# Fitting a nanobody to an immunity 22 family protein

One residue from the end of the target chain sits a methionine, a flexible, hydrophobic side chain in a site rich in aspartate and glutamate. The target is an immunity 22 family protein from Cellulophaga lytica, and the binder is a 122-residue nanobody.

Target sequence: MSNIHLWIGNVNSSENEYDEYFDQDDEICGFCIDTGEEEYDEDFIGAIPKYEKLLDVKDILEDTILSKEEYQKVISICEQKGLNKVNATFYYSDTELKPDIRKMYNGLHYIGLFKSEMA

Starting nanobody: QVQLQESGGGLVQAGGSLRLSCAASGNTLSIRFMGWYRQAPGKEREFVASISRRGRAKYADSVKGRFTISRDNAKNTVYLQMNSLKPEDTAVYYCAVGYHRLLLLDGRPNYWGQGTQVTVSS

Predicted starting complex, target first:
Amino acid sequence: MSNIHLWIGNVNSSENEYDEYFDQDDEICGFCIDTGEEEYDEDFIGAIPKYEKLLDVKDILEDTILSKEEYQKVISICEQKGLNKVNATFYYSDTELKPDIRKMYNGLHYIGLFKSEMA
Amino acid sequence: QVQLQESGGGLVQAGGSLRLSCAASGNTLSIRFMGWYRQAPGKEREFVASISRRGRAKYADSVKGRFTISRDNAKNTVYLQMNSLKPEDTAVYYCAVGYHRLLLLDGRPNYWGQGTQVTVSS
């Protein structure tokens, strides 16, 4: 069973600017800069396009592979951070990665490492 | 929104070849991973091949060495070259695309095509 790092937030960037954060073509990508890695494994990222409208955290989690048993834990953490209405999320499977909880990634808050639906 | 249009299916004798195409239109930002599934009569839909935007391919064991997946990012089109076809390859072939490779590999792409029939006669 793989675990995922989860980020959630309310961002104002354009859809194009948001997506470019994950691009690894000719230049080191924003995610790579923020993690301090030369690259990330594109097989293990869930780079969901940002939403135009704000959603409840529960609703945005349904588009992720987060295990249902983790929903309340994530919702509680989001409430503690003042994240009740959100429009963006992404997740990444790499248990060796140690995201900085104080740092914003593509304008999103790092929520933690949780169980996923994937075996 | 993404729309997928498959083409290239048909009837072929065992040992023959076919090339499938799938053209994607709409929001191209959502097309990071493209792939193919197939479904034979009375069977579950099964993974065939996938390819990332950077060209990194993965294949089901049953098709390795016979099938080749490729994509043209400028045309938002994915191709499946099927060589050394066997009667067991007979199925409806579905184009699949999404943002998450693991979900695509798990049969949960964001979008499916309508399918194209491939029939391999013995």

All structures and binding effects here are inferred by computation, not observed. Numbering runs sequentially along each chain, without an antibody scheme. Each round alters the parent, meaning the best design so far, and every change is to the nanobody. The first parent has no reliably modelled position on the target.

## Across the CDR loops

Round 1 is D106Y+R108L, in CDR3. Predicted outcome: loss of affinity. Two charged side chains become uncharged and largely hydrophobic, but neither design docks convincingly, so no contact explains the loss. The parent stays.

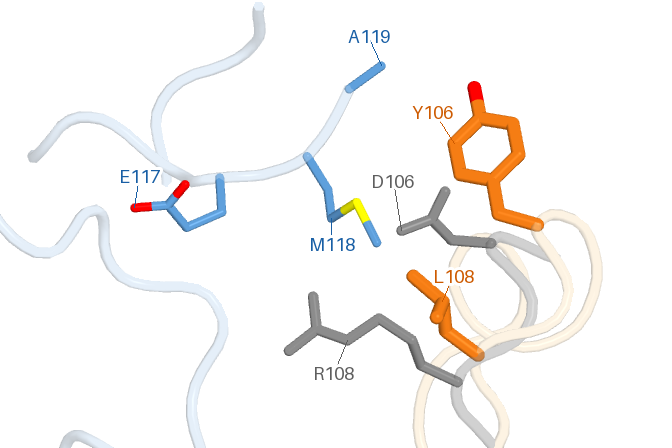
D106Y+R108L near the target's E117, M118 and A119, with old side chains in gray, new ones in orange and target residues in blue. Each close-up shows one of several predicted models, with close polar atoms joined by dashes; only those that persist from model to model count as bonds in the text.

In round 2, the L29S variant's predicted affinity declines. This CDR1 change trades a hydrophobic side chain for a small polar one. The placement is uncertain both before and after, leaving the cause open, and leucine is kept.

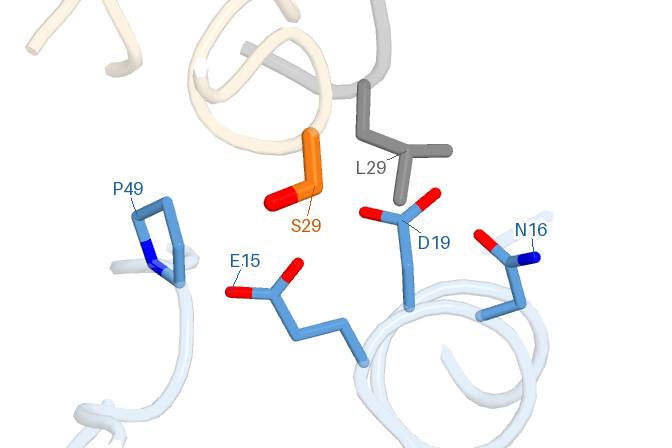
L29S beside the target's E15, N16, D19 and P49.

Round 3 brings R56S, in CDR2, which seems to help binding in the model. The nanobody now has a credible pose, in which S56 just grazes the target's E42. So light a contact does not explain the gain, though evidently an acidic neighbor does not always call for arginine. This design becomes the parent.

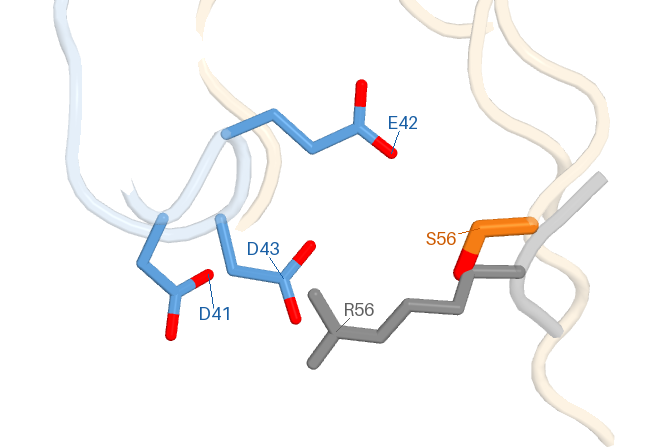
R56S beside the target's D41, E42 and D43.

## The acidic surface

For the R101P variant of round 4, predicted affinity falls sharply relative to the parent. In CDR3, R101 lies against the target's D43 and forms a salt bridge with it. Proline removes the charge and restricts the backbone, and either could explain why the variant no longer docks reliably. R101 stays.

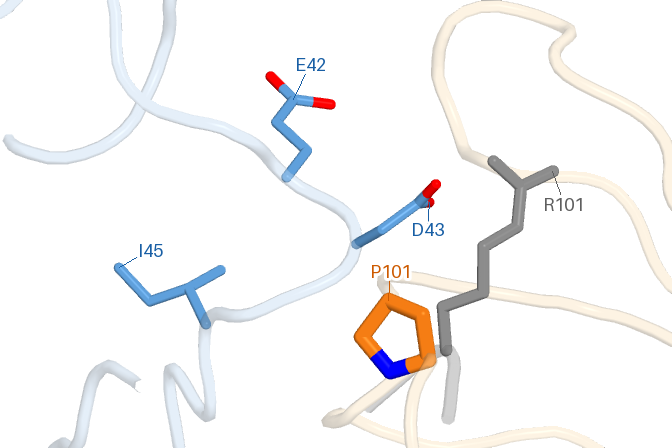
R101P near the target's E42, D43 and I45.

In round 5, R54H appears to compromise modelled binding. R54, in CDR2, rests on the target's Q24 and hydrogen-bonds to its backbone. Histidine bonds to the target's D25 instead, while the nanobody's R32 gains a salt bridge to D23. The longer arginine's hold on Q24 seems worth more than both, and the change is dropped.

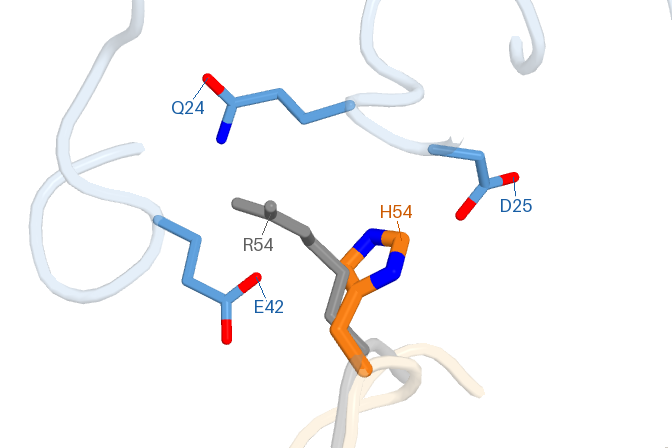
R54H with the target's Q24, D25 and E42.

Round 6 combines L29H+R53Y. Predicted outcome: a large loss of affinity. In the parent, L29 leans on the target's E15 and D19, and R53, in CDR2, forms salt bridges to D19 and D23. The variant has no dependable pose. Losing the charge is a plausible cause, but the paired changes cannot be separated, and neither is kept.

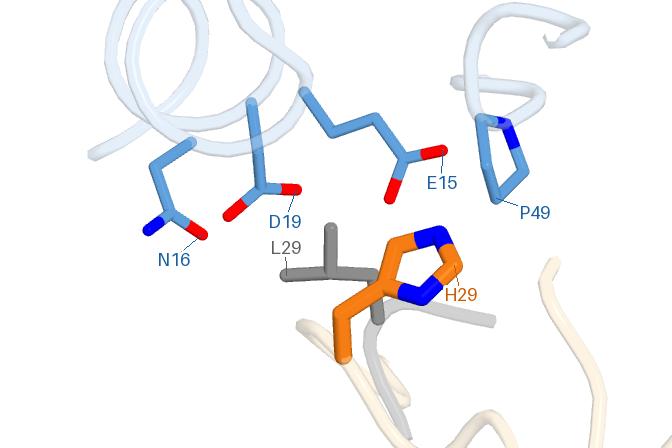
L29H near the target's E15, N16, D19 and P49, with the variant laid onto the parent's pose.

For round 7's R108L variant, computed affinity declines steeply. R108, in CDR3, forms a salt bridge with the target's E117, which leucine cannot do, and the docking becomes uncertain. With the change now made alone, we can infer that this charge pair probably helps hold the loop in place. R108 is retained.

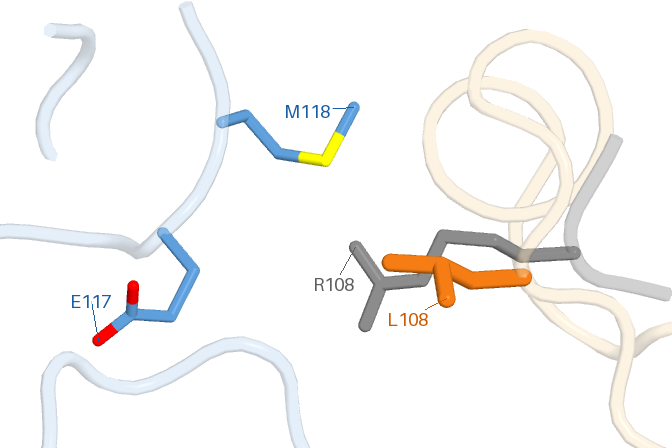
R108L beside the target's E117 and M118.

## CDR3 and the hydrophobic patch

Round 8 makes H100S+L102V, which seems to help predicted binding greatly. H100 presses against the target's I45, G46 and Y91, whereas serine only brushes I45 and Y91. At 102, leucine's contact with the target's F44 gives way to valine's with M118. The nanobody's R32 also gains a salt bridge to D23. Smaller side chains may let the loop settle more comfortably, though neither change can be credited alone. Both pass into the new parent.

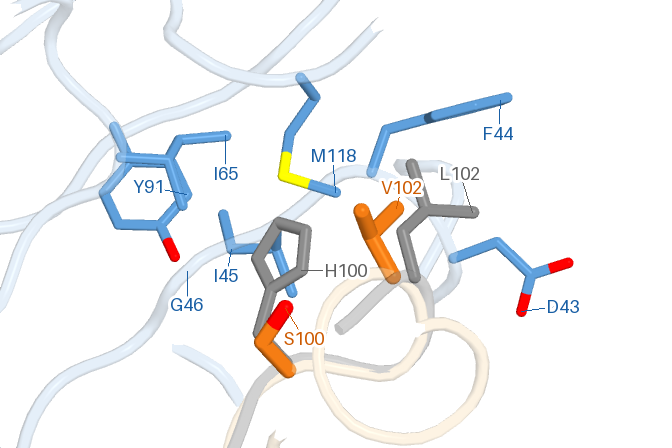
H100S+L102V among the target's D43, F44, I45, G46, I65, Y91 and M118.

In round 9, the D106Q variant's predicted affinity falls far below the parent's. Aspartate and glutamine both lie against the target's M118, and the nanobody's S52 even gains contact with E42, so the contacts do not explain the loss. Perhaps the shorter, charged side chain supports the shape of CDR3. D106 stays.

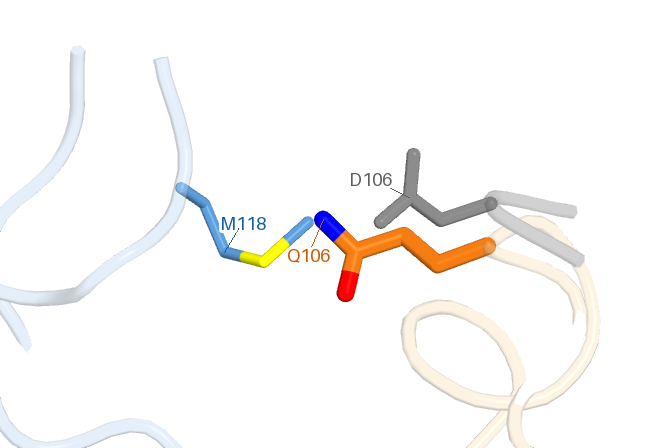
D106Q next to the target's M118.

Round 10's S100A appears to boost binding in the model. Alanine keeps serine's light contact with the target's I45 and Y91 and also grazes G46. The gain comes even though the nanobody's Y99 loses a hydrogen bond to the backbone of the target's D63. A methyl group probably suits these largely nonpolar surroundings better than a hydroxyl, which costs energy to strip of water. A100 is carried forward.

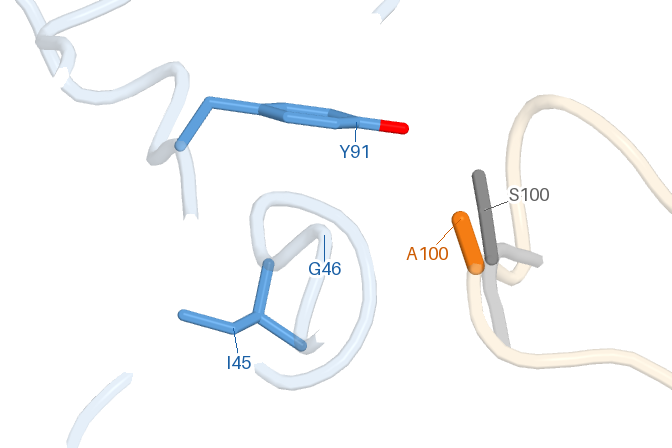
S100A beside the target's I45, G46 and Y91.

Round 11 pairs L29H+V102F. Predicted outcome: loss of affinity. L29 touches the target's E15 and N16, but histidine keeps only E15. Phenylalanine at 102 reaches F44, I65 and Y91 as well as valine's partner M118, while the nanobody's D106 loses its own contact with M118. The ring may crowd the loop, or the histidine may be responsible. Either way, wider contact does not guarantee a better design, and the parent stands.

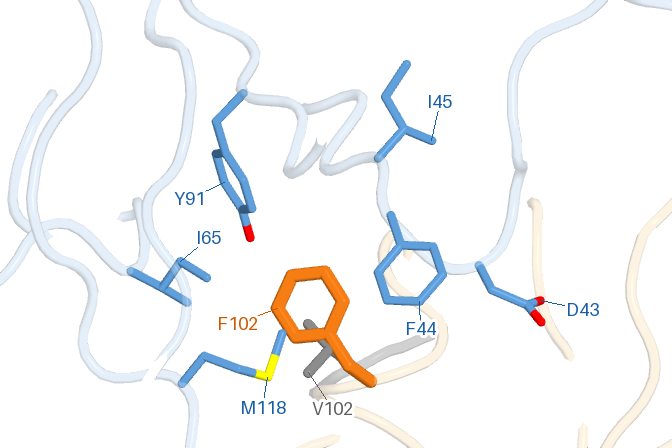
V102F among the target's D43, F44, I45, I65, Y91 and M118.

## Around the target's D19 and F44

For the R32Y variant of round 12, predicted affinity declines severely. R32, in CDR1, forms salt bridges with the target's D19 and D23, hydrogen-bonds to the backbone of D19, and lies against F22 and A47. Tyrosine makes no lasting contact at all. The nanobody's Y99 gains a backbone-to-backbone hydrogen bond with A47, apparently a poor exchange for that network. R32 stays.

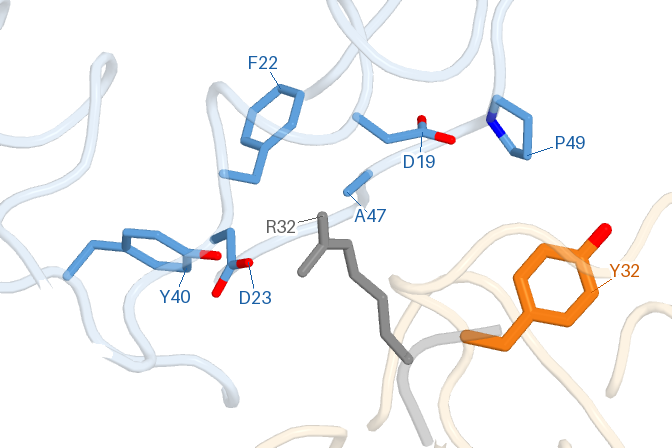
R32Y with the target's D19, F22, D23, Y40, A47 and P49.

Round 13 tries R32P, which seems to hurt modelled binding badly. Proline has neither the reach nor the charge to engage the target's D19 and D23, and it may also distort CDR1. No trustworthy pose emerges, and the parent is unchanged.

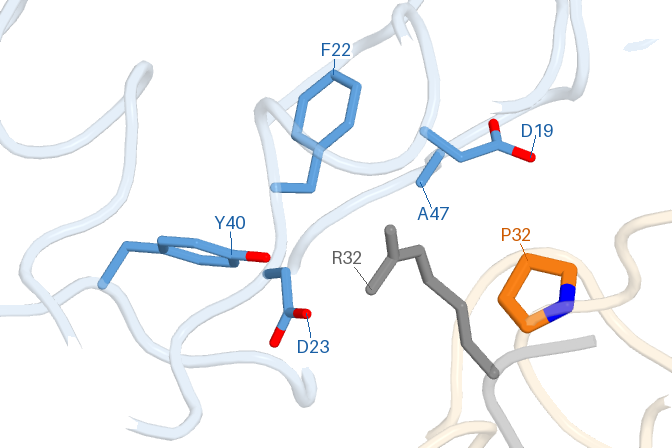
R32P near the target's D19, F22, D23, Y40 and A47.

With A100H+R101P in round 14, predicted affinity falls steeply against the parent. Bulk returns where alanine lightly meets the target's I45, G46 and Y91, and the arginine that pairs with D43 is removed. The variant cannot be placed with confidence. R101P alone was enough for a similar result in round 4, so we learn little about histidine. Both changes are discarded.

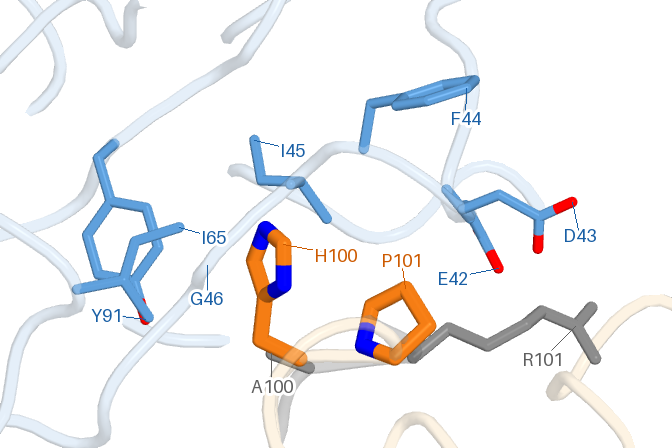
A100H+R101P near the target's E42, D43, F44, I45, G46, I65 and Y91.

In round 15, S30G+V102L appears to boost computed binding. In CDR1, S30 rests on the target's P49, while glycine lightly touches D19, A47 and P49. The restored leucine at 102 leaves the target's M118 and returns to F44. Glycine may give CDR1 useful freedom, and leucine suits an aromatic partner, but their contributions are not separated. This design becomes the parent.

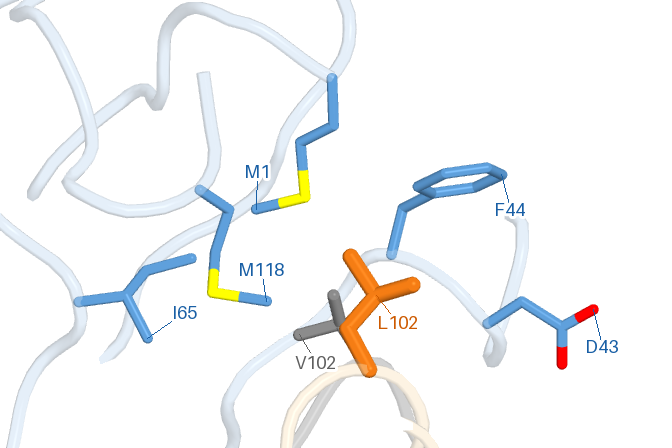
V102L with the target's M1, D43, F44, I65 and M118.

Round 16 is G30F+Y99M. Predicted outcome: a large loss of affinity. A bulky ring replaces the glycine beside the target's D19, A47 and P49, while CDR3 loses the tyrosine that lies against P49. The pose becomes unreliable. Crowding at 30 or the loss of a ring against proline could each be the cause, and neither change is kept.

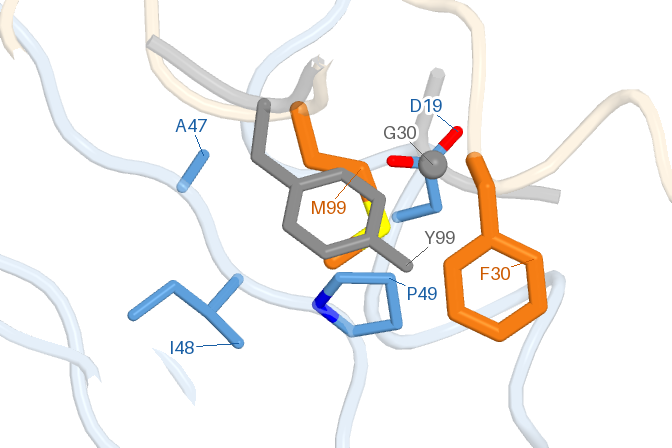
G30F+Y99M near the target's D19, A47, I48 and P49.

For round 17's R32F variant, predicted affinity declines. Phenylalanine keeps arginine's contact with the target's F22 and adds I45 and A47, but gives up the polar bonds to D19 and D23. In CDR2, S52 gains contact with the target's E42, and R54 gains a backbone hydrogen bond to E42 and a salt bridge to E39. Meanwhile, L102 loses the target's F44. Nonpolar packing seems to compensate only partly, which may be why this loss is milder than with tyrosine or proline. R32 is kept.

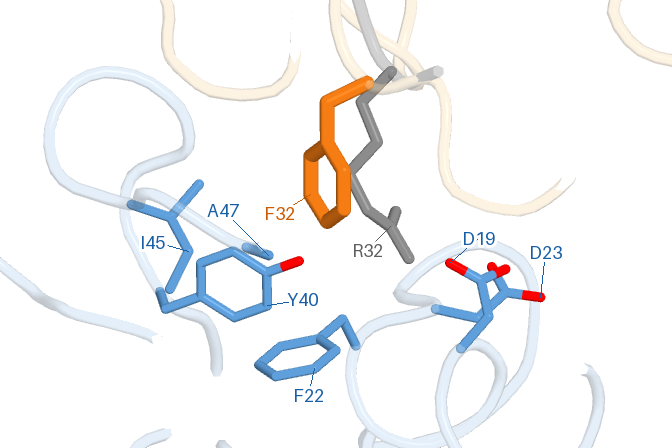
R32F among the target's D19, F22, D23, Y40, I45 and A47.

Round 18 makes R53D, which seems to hurt predicted binding heavily. The arginine bridging the target's D19 and D23 becomes an acid that would be expected to repel both, and the model finds no convincing pose. The parent stays.

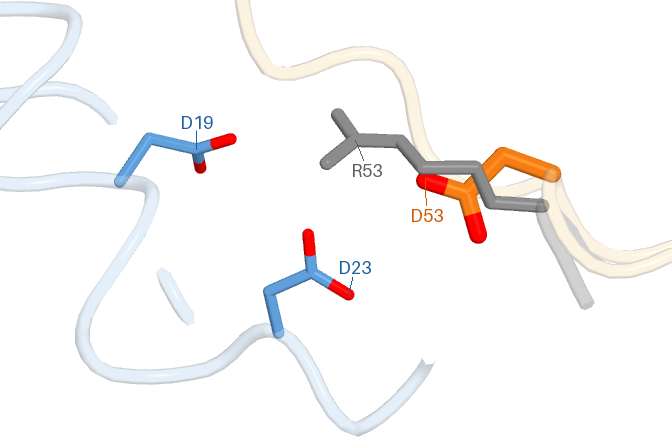
R53D beside the target's D19 and D23.

## What this target wants

The best design comes from round 15 and is predicted to bind far better than the start, with a confidently modelled interface. Its net changes are S30G+R56S+H100A.

Final nanobody: QVQLQESGGGLVQAGGSLRLSCAASGNTLGIRFMGWYRQAPGKEREFVASISRRGSAKYADSVKGRFTISRDNAKNTVYLQMNSLKPEDTAVYYCAVGYARLLLLDGRPNYWGQGTQVTVSS

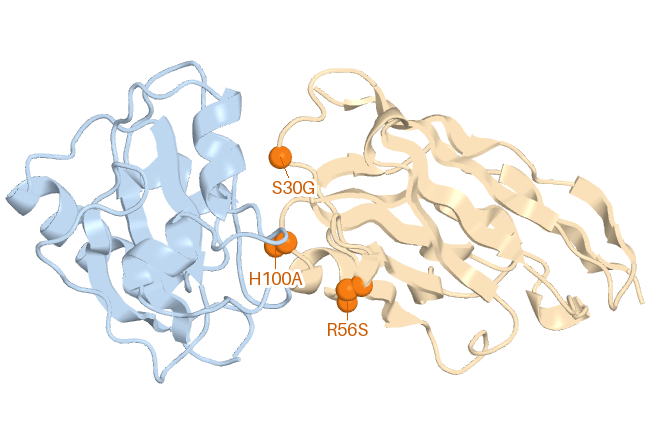
The whole final complex, with the target in pale blue, the nanobody in pale orange and side chains that differ from the start as orange spheres.

The predictions favor arginines that reach specific acids on the target: R32 and R53 to D19 and D23, R101 to D43, and R108 to E117. They also favor R54 against the target's Q24 and the short, acidic D106 against M118.

Around these, the preferred design has small residues: alanine at 100, serine at 56 and, less certainly, glycine at 30. Nonpolar contact comes from L29 on the target's helical E15, N16 and D19, from Y99 on P49, and from L102 on F44, although valine also serves at 102. The nanobody's F33 and S52 meet E42, K58 pairs with D43, and L103 touches I65, but these positions remain untested.

The predictions argue against removing or reversing the paired charges, placing proline at 32 or 101, and putting glutamine at 106. Aromatic rings at 30 and 102 also fare poorly, though only in combined changes. On this surface, well-placed charge and a comfortable fit appear to matter more than added contact.